# Shaping an antibody against a DUF2188 domain protein

The target, a DUF2188 domain-containing protein from Enterobacterales: MVQYNDGKTVSIQSDGWYGLDSLQKTADAACKQYGKSKATYTHSANANPHLPTGTGVQNTMWECE

The starting antibody Fv: VH: EVQLVESGGGVVQPGGSLRLSCAASGFTFSLSGMHWVRQAPGKGLEWVSVIMSDGSTKYYADSVKGRFSISRDDSKNSLYLQMNSLRTEDTALYYCAKAVEARYGGIYFDSSAMDVWGQGTTVTVSS VL: QSVLTQPPSASGTPGQRVTISCSGSSSNIGDHEVNWYQQLPGTAPKLLIYSNNNRPSGVPDRFSGSKSGTSASLAISGLQSEDEADYYCAALDDSSTLVFGGGTKLTVL

A model of the two together, with the target as the first chain:
């Protein structure tokens, strides 16, 4: 689920069902809303910072090109 | 030590019902997605269902939609599969499996991967 | 159809390199990560490879995975007799289900 999109940076929140290859379509579509062509994954962070790193819901961060 | 122990298998006639259970230990059950996978005698693996850590997001294979219901009770570290309207083609060994926290070089995930499996419980649907 | 196709069998001799293919479509392997499982006779499956090319702890580095387009490959180098097993690829599809390949029986001659 897209949480943030300004056409430069996209944030997509996932419960871990879909991995990075799976999320690429969603990220690209978000970038295309601002006239960009594709997204590049940069990093992830826990949506809940109190959980062990890499567990639970993740915010995945992407840059539009 | 992560352990998964399935139970509740048995012999049932077509149209019957069974409820499978999976007792989990050695990890934080409430933070992991959980799967059922089955294997018919002499055949390959067939994914059946997943329930995510939120307890409400569930997916099913087309072959079982409308007949099977996955659930979890985090207070009991237990996963369940309610199987209704059973058919002979549901005959299989049913495995419980834990989703991996997909992590590589940092934070990312792919809970479709299953890193710990139980030994399975046998369901036989015989006319 | 979201079926992943594997050769039904493969073989090699100790020390050789063997590859097992997994052919899918744009709606599964093309869009999603590939995992691989080893199943020794009479045992539960074991995760060998996840997210296309990552090895879980305890899996030897002679096992490797790769993905290109709508196909994936598991490579086993330095083949050993204990590698005799069934091997399955798996991927999500666009309809939120998980699909397994049909499996490959590897024989070590």
């Amino acid at each position: 689920m897209v949480q943030y999109n300004d056409g430069k940076t996209v944030s997509i929140q996932s419960d871990g069902w879909y991995g990075l290859d799976s999320l690429q379509k969603t990220a690209d579509a978000a970038c295309k809303q601002y006239g960009k062509s594709k997204a590049t994954y940069t990093h992830s962070a826990n949506a809940n910072p109190h959980l062990p790193t890499g567990t639970g819901v993740q915010n995945t961060m992407w840059e539009c090109e | 030590e992560v352990q998964l122990v399935e139970s509740g298998g048995g012999v049932v006639q077509p149209g019957g019902s069974l409820r499978l259970s999976c007792a989990a230990s050695g990890f934080t059950f409430s933070l992991s997605g959980m799967h059922w996978v089955r294997q018919a005698p002499g055949k390959g693996l067939e994914w059946v269902s997943v329930i995510m850590s939120d307890g409400s997001t569930k997916y099913y294979a087309d072959s079982v939609k409308g007949r099977f219901s996955i659930s979890r009770d985090d207070s009991k570290n237990s996963l369940y599969l309610q199987m209704n309207s059973l058919r002979t083609e549901d005959t299989a060994l049913y495995y419980c499996a834990k989703a991996v926290e997909a992590r590589y070089g940092g934070i990312y995930f792919d809970s479709s991967a299953m890193d710990v499996w139980g030994q399975g419980t046998t369901v036989t649907v015989s006319s | 159809q979201s079926v992943l196709t594997q050769p039904p069998s493969a073989s090699g001799t100790p020390g050789q390199r063997v590859t097992i293919s997994c052919s899918g479509s744009s709606s599964n392997i093309g869009d999603h990560e590939v995992n691989w499982y080893q199943q020794l006779p009479g045992t539960a499956p074991k995760l060998l490879i996840y997210s296309n090319n990552n090895r879980p702890s305890g899996v030897p580095d002679r096992f490797s995975g790769s993905k290109s387009g709508t196909s994936a490959s598991l490579a086993i180098s330095g083949l050993q007799s204990e590698d005799e097993a069934d091997y399955y690829c798996a991927a999500l599809d666009d309809s939120s289900t998980l699909v397994f390949g049909g499996g490959t029986k590897l024989t070590v001659l």

The site spans the target's Ser14 to Lys25, running from a strand through a loop into a helix, plus neighbouring strands and the Pro52 to Gly56 loop. Initially, the heavy chain (HC) and light chain (LC) both surround the target's Trp17, while the LC makes polar contacts with the helix.

Antibody residues carry HC or LC and are numbered sequentially along each chain; unprefixed residues belong to the target. Every structure and binding effect here is computed, not measured. Each variant is built from and compared with the working design, the best so far.

## The light chain contacts and the heavy chain loops

Is it true that LC D31Y with LC L92Y would leave binding unaffected?

No, predicted binding drops. LC Asp31 forms a salt bridge with Lys25 and a backbone hydrogen bond with Ser22, while LC Leu92 rests against Trp17 and Tyr18. The variant cannot be placed reliably, so lost charge pairing and crowding are only possible explanations. The starting design stays.

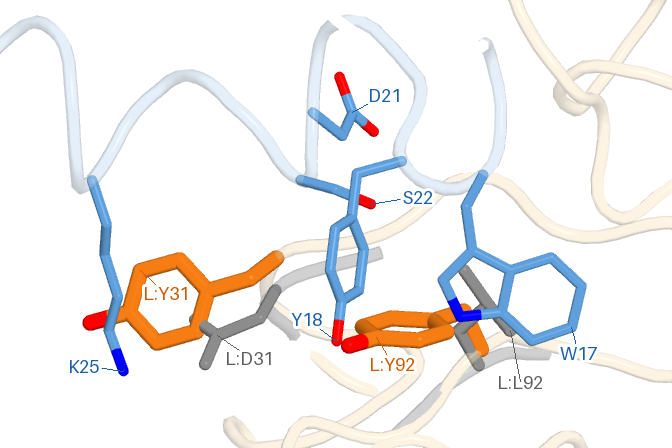
LC D31Y and LC L92Y are overlaid on the earlier pose near Trp17, Tyr18 and Lys25, with old side chains gray, new ones orange and target residues blue. Dashes in these pictures mark polar contacts in a single prediction; only those that persist from model to model count as bonds in the text.

What happens to binding when the antibody carries HC L31F and HC Y108T?

Predicted binding stays about level, and neither substitution is kept. HC Leu31 only grazes Thr55, whereas phenylalanine lies against Leu51 and Pro52. HC Thr108 loses the tyrosine's contact with Leu20, and HC Phe109 picks up Thr60. Gains and losses may cancel.

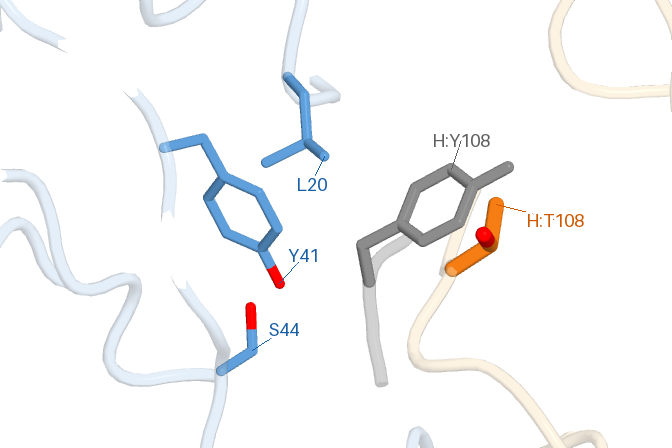
HC Y108T is shown with Leu20, Tyr41 and Ser44.

Can you explain what LC H32T with LC D94Y does to binding?

The pair impairs modelled binding and is dropped. LC His32 sits against Tyr18 and hydrogen-bonds to Ser22, while LC Asp94 just brushes Tyr18. Threonine may be too short to replace the histidine ring, but there is no dependable pose to check.

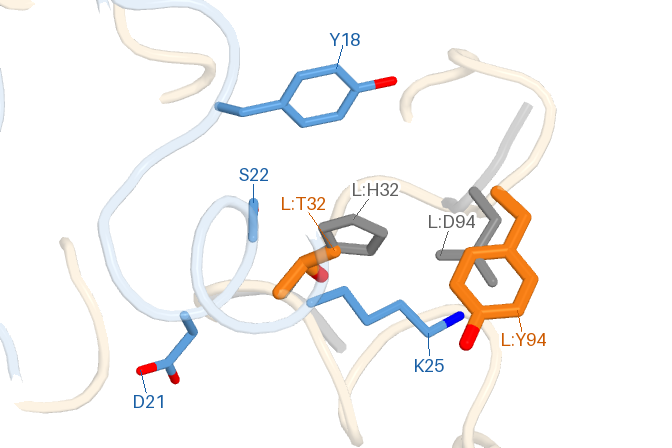
LC H32T and LC D94Y are overlaid on the earlier pose beside Tyr18, Asp21, Ser22 and Lys25.

May I ask whether HC L31F with LC L92F is bad news for binding?

Yes, predicted binding weakens, so the starting design remains. HC Leu31 has little contact to lose, whereas LC Leu92 meets Trp17 and Tyr18. With no trustworthy pose, the cause is uncertain, though this second setback with an aromatic at LC position 92 suggests limited room there.

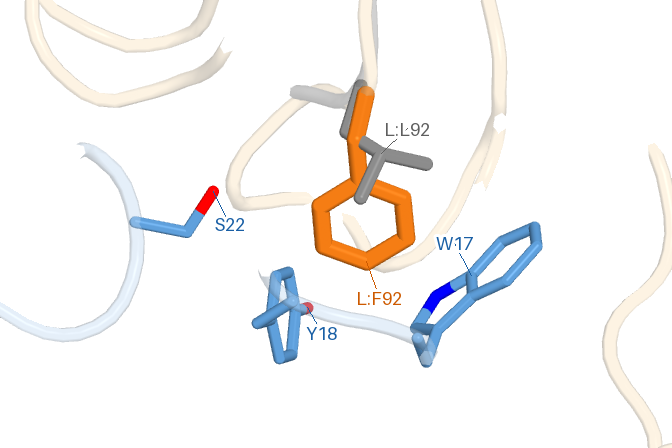
LC L92F is overlaid on the earlier pose near Trp17, Tyr18 and Ser22.

## CDR-H3 and the surroundings of Trp17

Does HC E101R with HC R103I reduce affinity for the target?

No, predicted affinity increases, and both substitutions enter the working design. In CDR-H3, the third heavy chain binding loop, HC Glu101 has no lasting contact, while arginine lightly reaches Gly54, Thr55 and Gly56. HC Ile103 gives up its predecessor's faint touch on Gly54. Such small contact changes do not explain the gain.

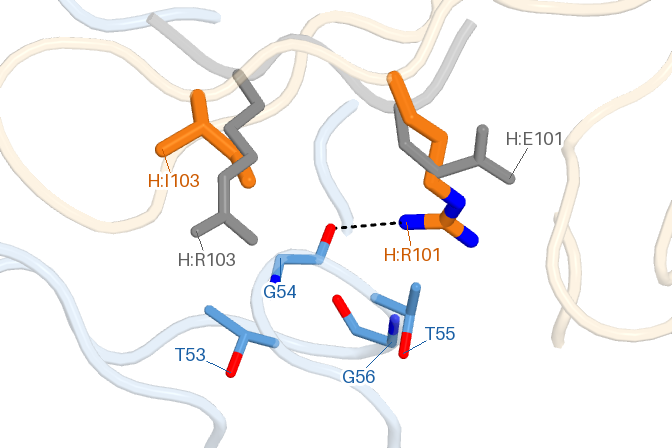
HC E101R and HC R103I appear beside Thr53, Gly54, Thr55 and Gly56.

Would HC F109D with HC S112M leave binding as it is?

No, computed binding falls sharply, and the variant is discarded without a reliable pose. HC Phe109 lies against Gly16 and Gln58, and HC Ser112 skims Gly16 and Trp17. Replacing a ring with a charge could cost packing, and methionine could crowd the target's loop.

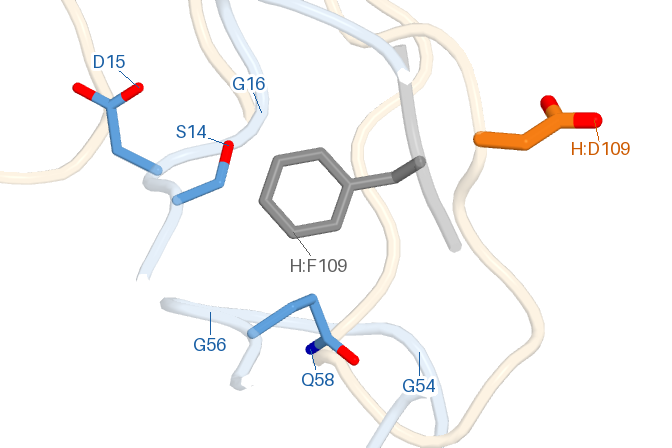
HC F109D is overlaid on the earlier pose near Asp15, Gly16 and Gln58.

What becomes of binding with HC Y59H and LC L92E?

It is predicted to deteriorate greatly, so neither is kept. HC Tyr59 and LC Leu92 both line the pocket for Trp17, and the leucine also meets Tyr18. No convincing pose emerges, but a smaller, more polar ring and a carboxylate plausibly make a poorer home for tryptophan.

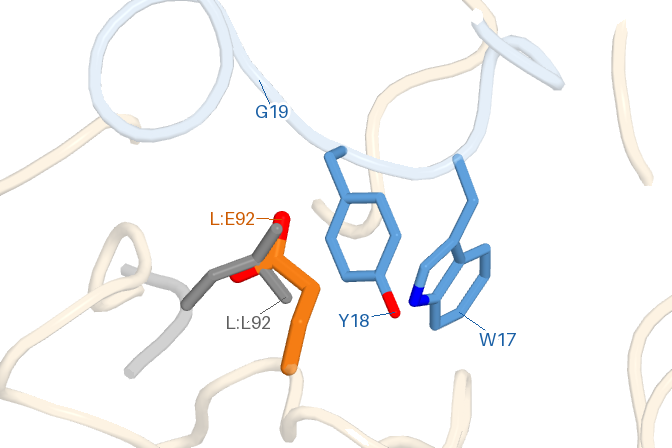
LC L92E is shown with Trp17, Tyr18 and Gly19.

What does HC S111L do to binding on its own?

It impairs predicted binding and is set aside. HC Ser111 makes a backbone hydrogen bond with Gly16 and leans on Trp17. The leucine variant has no well-defined placement; perhaps CDR-H3, with its present sequence, cannot accommodate the extra bulk.

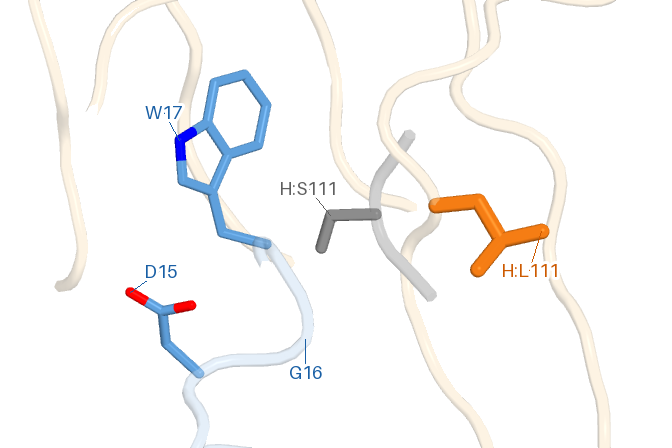
HC S111L is shown with Asp15, Gly16 and Trp17.

Is HC D110S bad news for binding?

No, it is very good news: predicted binding improves greatly, and the working design adopts it. HC Asp110 merely grazes Gly16, whereas serine hydrogen-bonds to the Trp17 backbone. A small, neutral hydroxyl probably suits this close approach better than a carboxylate, which is costly to bury.

Neighbouring contacts shift too. HC Tyr108 gains a hydrogen bond to Ser14 and packing against Gly16, and HC Ile103 meets Gly54. Meanwhile, HC Ile107 loses its packing with Ser44, as does HC Phe109 with Gln58.

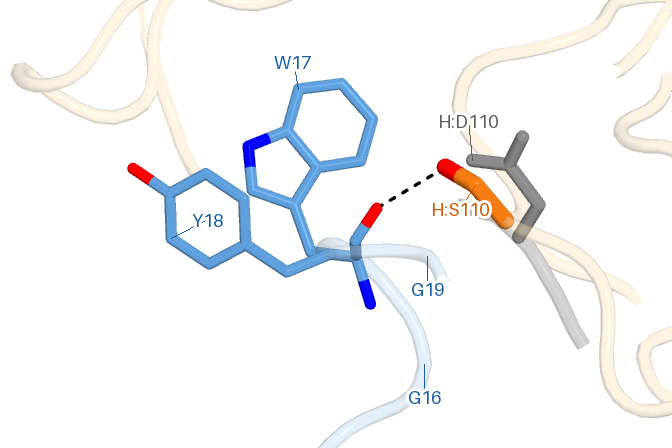
HC D110S appears beside Gly16, Trp17, Tyr18 and Gly19.

Does HC T57R with HC S110Q lower affinity?

Yes, modelled affinity decreases steeply, and the pair is rejected. HC Arg57 turns a slight touch on Asp15 into a salt bridge and a hydrogen bond to its backbone. However, HC Gln110 loses serine's bond to Trp17, and packing lapses between HC Ile103 and Gly54 and between HC Tyr108 and Thr60. Glutamine may be too long here, outweighing the new charge pair.

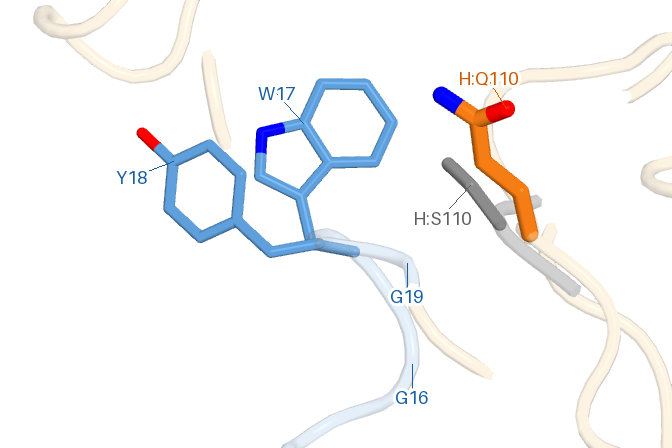
HC S110Q appears beside Gly16, Trp17, Tyr18 and Gly19.

## The target's Gly16 and Pro52 loops

Is it true that HC L31Y with HC S111L would make no difference to binding?

No, predicted binding rises, and both join the working design. HC Tyr31 covers Pro52 and Thr55, as the leucine it replaces does by this stage. HC Leu111 retains the backbone bond to Gly16 and adds packing there, while HC Met52 loses its Gly16 contact. HC Ala102 gains Gly54, and HC Ile103 gains Thr53.

Since HC S111L alone lowers predicted binding in the earlier background, context seems to matter. HC Ser110 may now make room for it, or HC Tyr31 may supply the benefit.

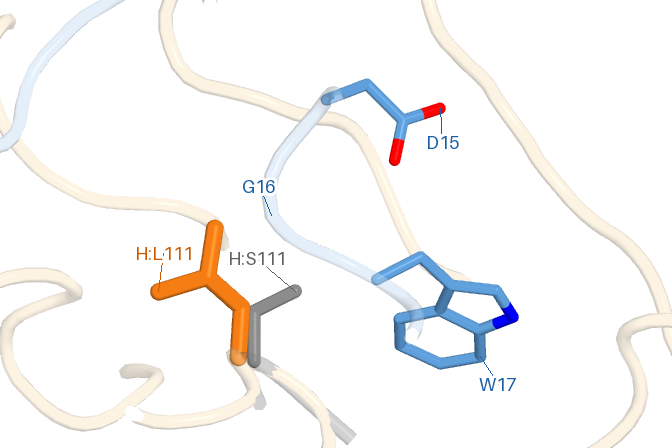
HC S111L is drawn with Asp15, Gly16 and Trp17.

What happens to binding with HC Y31R and HC G106D?

It is expected to deteriorate, so the working design stands. HC Arg31 still reaches Pro52 and Thr55, though a flat ring may suit proline better. HC Gly106 brushes Tyr41 and Ser44, while aspartate brushes only Tyr41 and may restrict the loop's flexibility. Either substitution could be responsible.

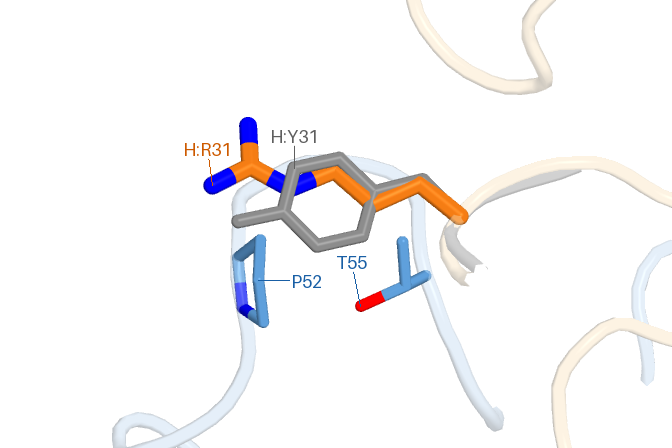
HC Y31R is shown with Pro52 and Thr55.

Can you explain how HC M52N with HC S110L affects binding?

The pair severely impairs computed binding and is dropped. HC Asn52 loses methionine's packing against Trp17, and HC Leu110 cannot make serine's hydrogen bond to that residue's backbone. CDR-H3 also sheds contacts with Gly54 and Gly16. New hydrogen bonds to Asp15 and Thr53, and contact between HC Leu111 and Trp17, apparently fail to compensate.

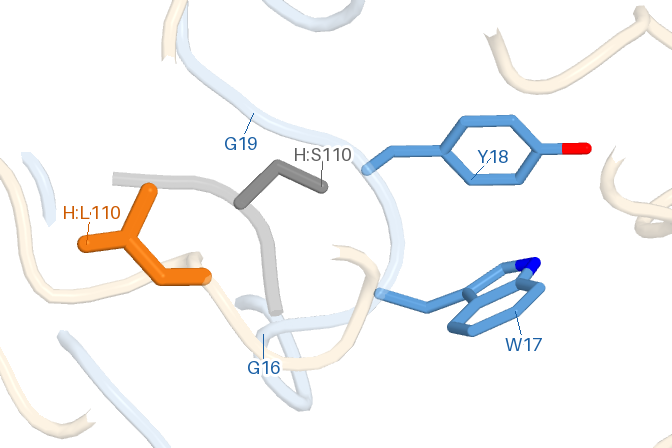
HC S110L appears beside Gly16, Trp17, Tyr18 and Gly19.

## The target's strands and the interface rim

Might HC I103Y with HC I107A be bad news for binding?

Yes, predicted binding declines, and neither is retained. HC Ile103 fits against Thr53, Gly54 and Gln58, whereas tyrosine meets Ser44 and Thr53. HC position 107 grazes Tyr41 either way. HC Tyr108 gains packing with Tyr41 but loses Gly16, and other contacts with Asp15 and Gly54 lapse, suggesting that the larger ring displaces the loop.

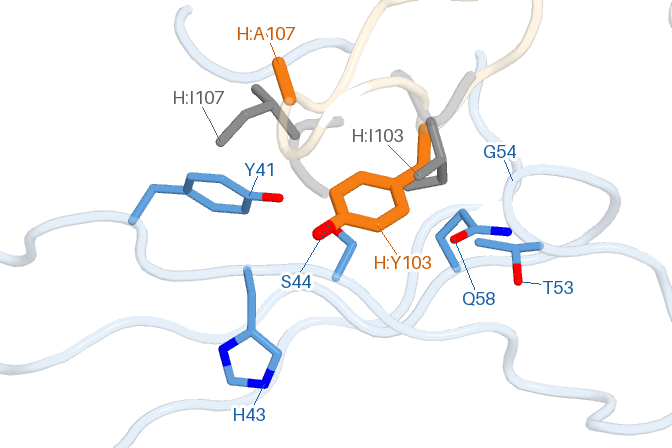
HC I103Y and HC I107A are shown with Tyr41, Ser44, Thr53, Gly54 and Gln58.

Does HC Y108H with LC S95T reduce affinity?

Yes, predicted affinity decreases, leaving the working design unchanged. HC Tyr108 now hydrogen-bonds to Ser14 and the Tyr18 backbone while nestling between the target's loop and strands. Histidine keeps Leu20 and Gln58 and bonds to Ser44, but loses the reach to Ser14, Gly16 and Tyr18. LC position 95 only skims Tyr18 in either form, so the histidine is the likelier cause.

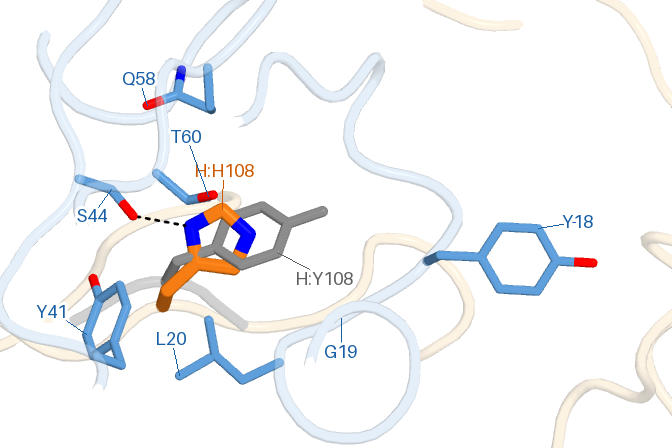
HC Y108H is shown with Tyr18, Leu20, Tyr41, Ser44 and Gln58.

Would HC Y104E with LC T97N leave binding unaffected?

No, modelled binding rises, and both are carried forward. HC position 104 has no persistent target contact before or after, and LC Asn97 loses threonine's faint touch on Trp17. HC Tyr108 gains packing against Ser14, so the effect may be indirect; the substituted residues' own contacts do not explain it.

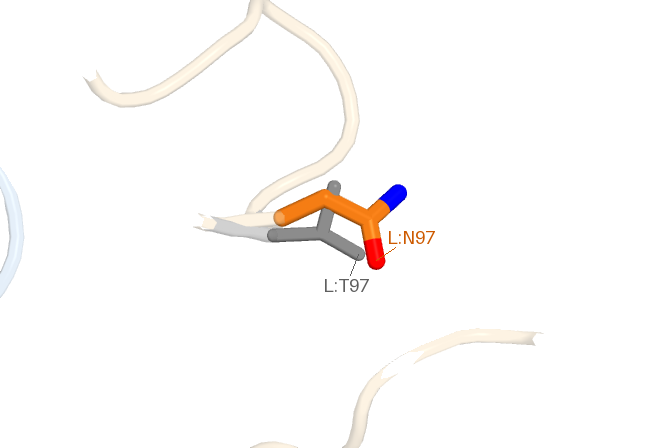
LC T97N is shown with no target residue near enough to draw.

## The whole interface

The best design overall carries HC L31Y, HC E101R, HC R103I, HC Y104E, HC D110S, HC S111L and LC T97N, and is predicted to bind far better than the start.

Its sequence: VH: EVQLVESGGGVVQPGGSLRLSCAASGFTFSYSGMHWVRQAPGKGLEWVSVIMSDGSTKYYADSVKGRFSISRDDSKNSLYLQMNSLRTEDTALYYCAKAVRAIEGGIYFSLSAMDVWGQGTTVTVSS VL: QSVLTQPPSASGTPGQRVTISCSGSSSNIGDHEVNWYQQLPGTAPKLLIYSNNNRPSGVPDRFSGSKSGTSASLAISGLQSEDEADYYCAALDDSSNLVFGGGTKLTVL

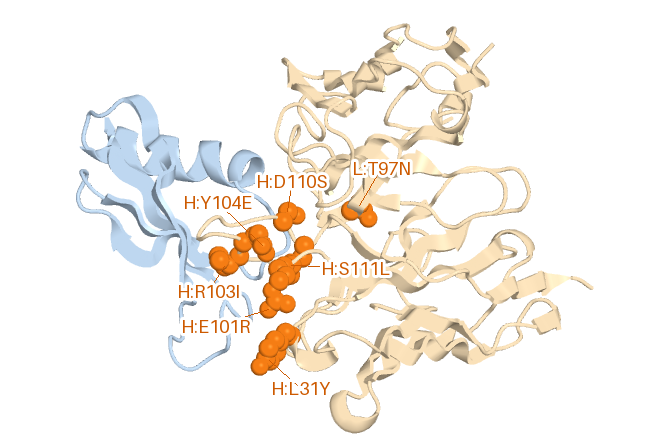
The final complex shows the target in pale blue and the antibody in pale orange, with substituted side chains as orange spheres.

What does this target want from a binder?

The predictions favor a largely hydrophobic pocket for Trp17, lined by HC His35, HC Trp47, HC Val50, HC Met52, HC Tyr59, LC Leu92 and LC Leu98. Along the helix they retain polar partners: LC Asp31 for Lys25, LC His32 and LC Glu33 for Ser22, and LC Asn52 and LC Lys67 for Asp21.

The clearest preference is for a small, neutral hydrogen-bonding side chain at HC position 110, where serine gives the only gain traced to a single substitution. Paired variants also support tyrosine at HC position 108, isoleucine at HC position 103 and an aromatic ring at HC position 31. Leucine at HC position 111 is favored only alongside HC Ser110 and HC Tyr31.

The predictions disfavor charge or bulk at HC position 110. More tentatively, because those substitutions come in pairs, they also disfavor aromatic or acidic residues at LC position 92, a more polar Trp17 pocket, and aspartate at HC positions 106 and 109.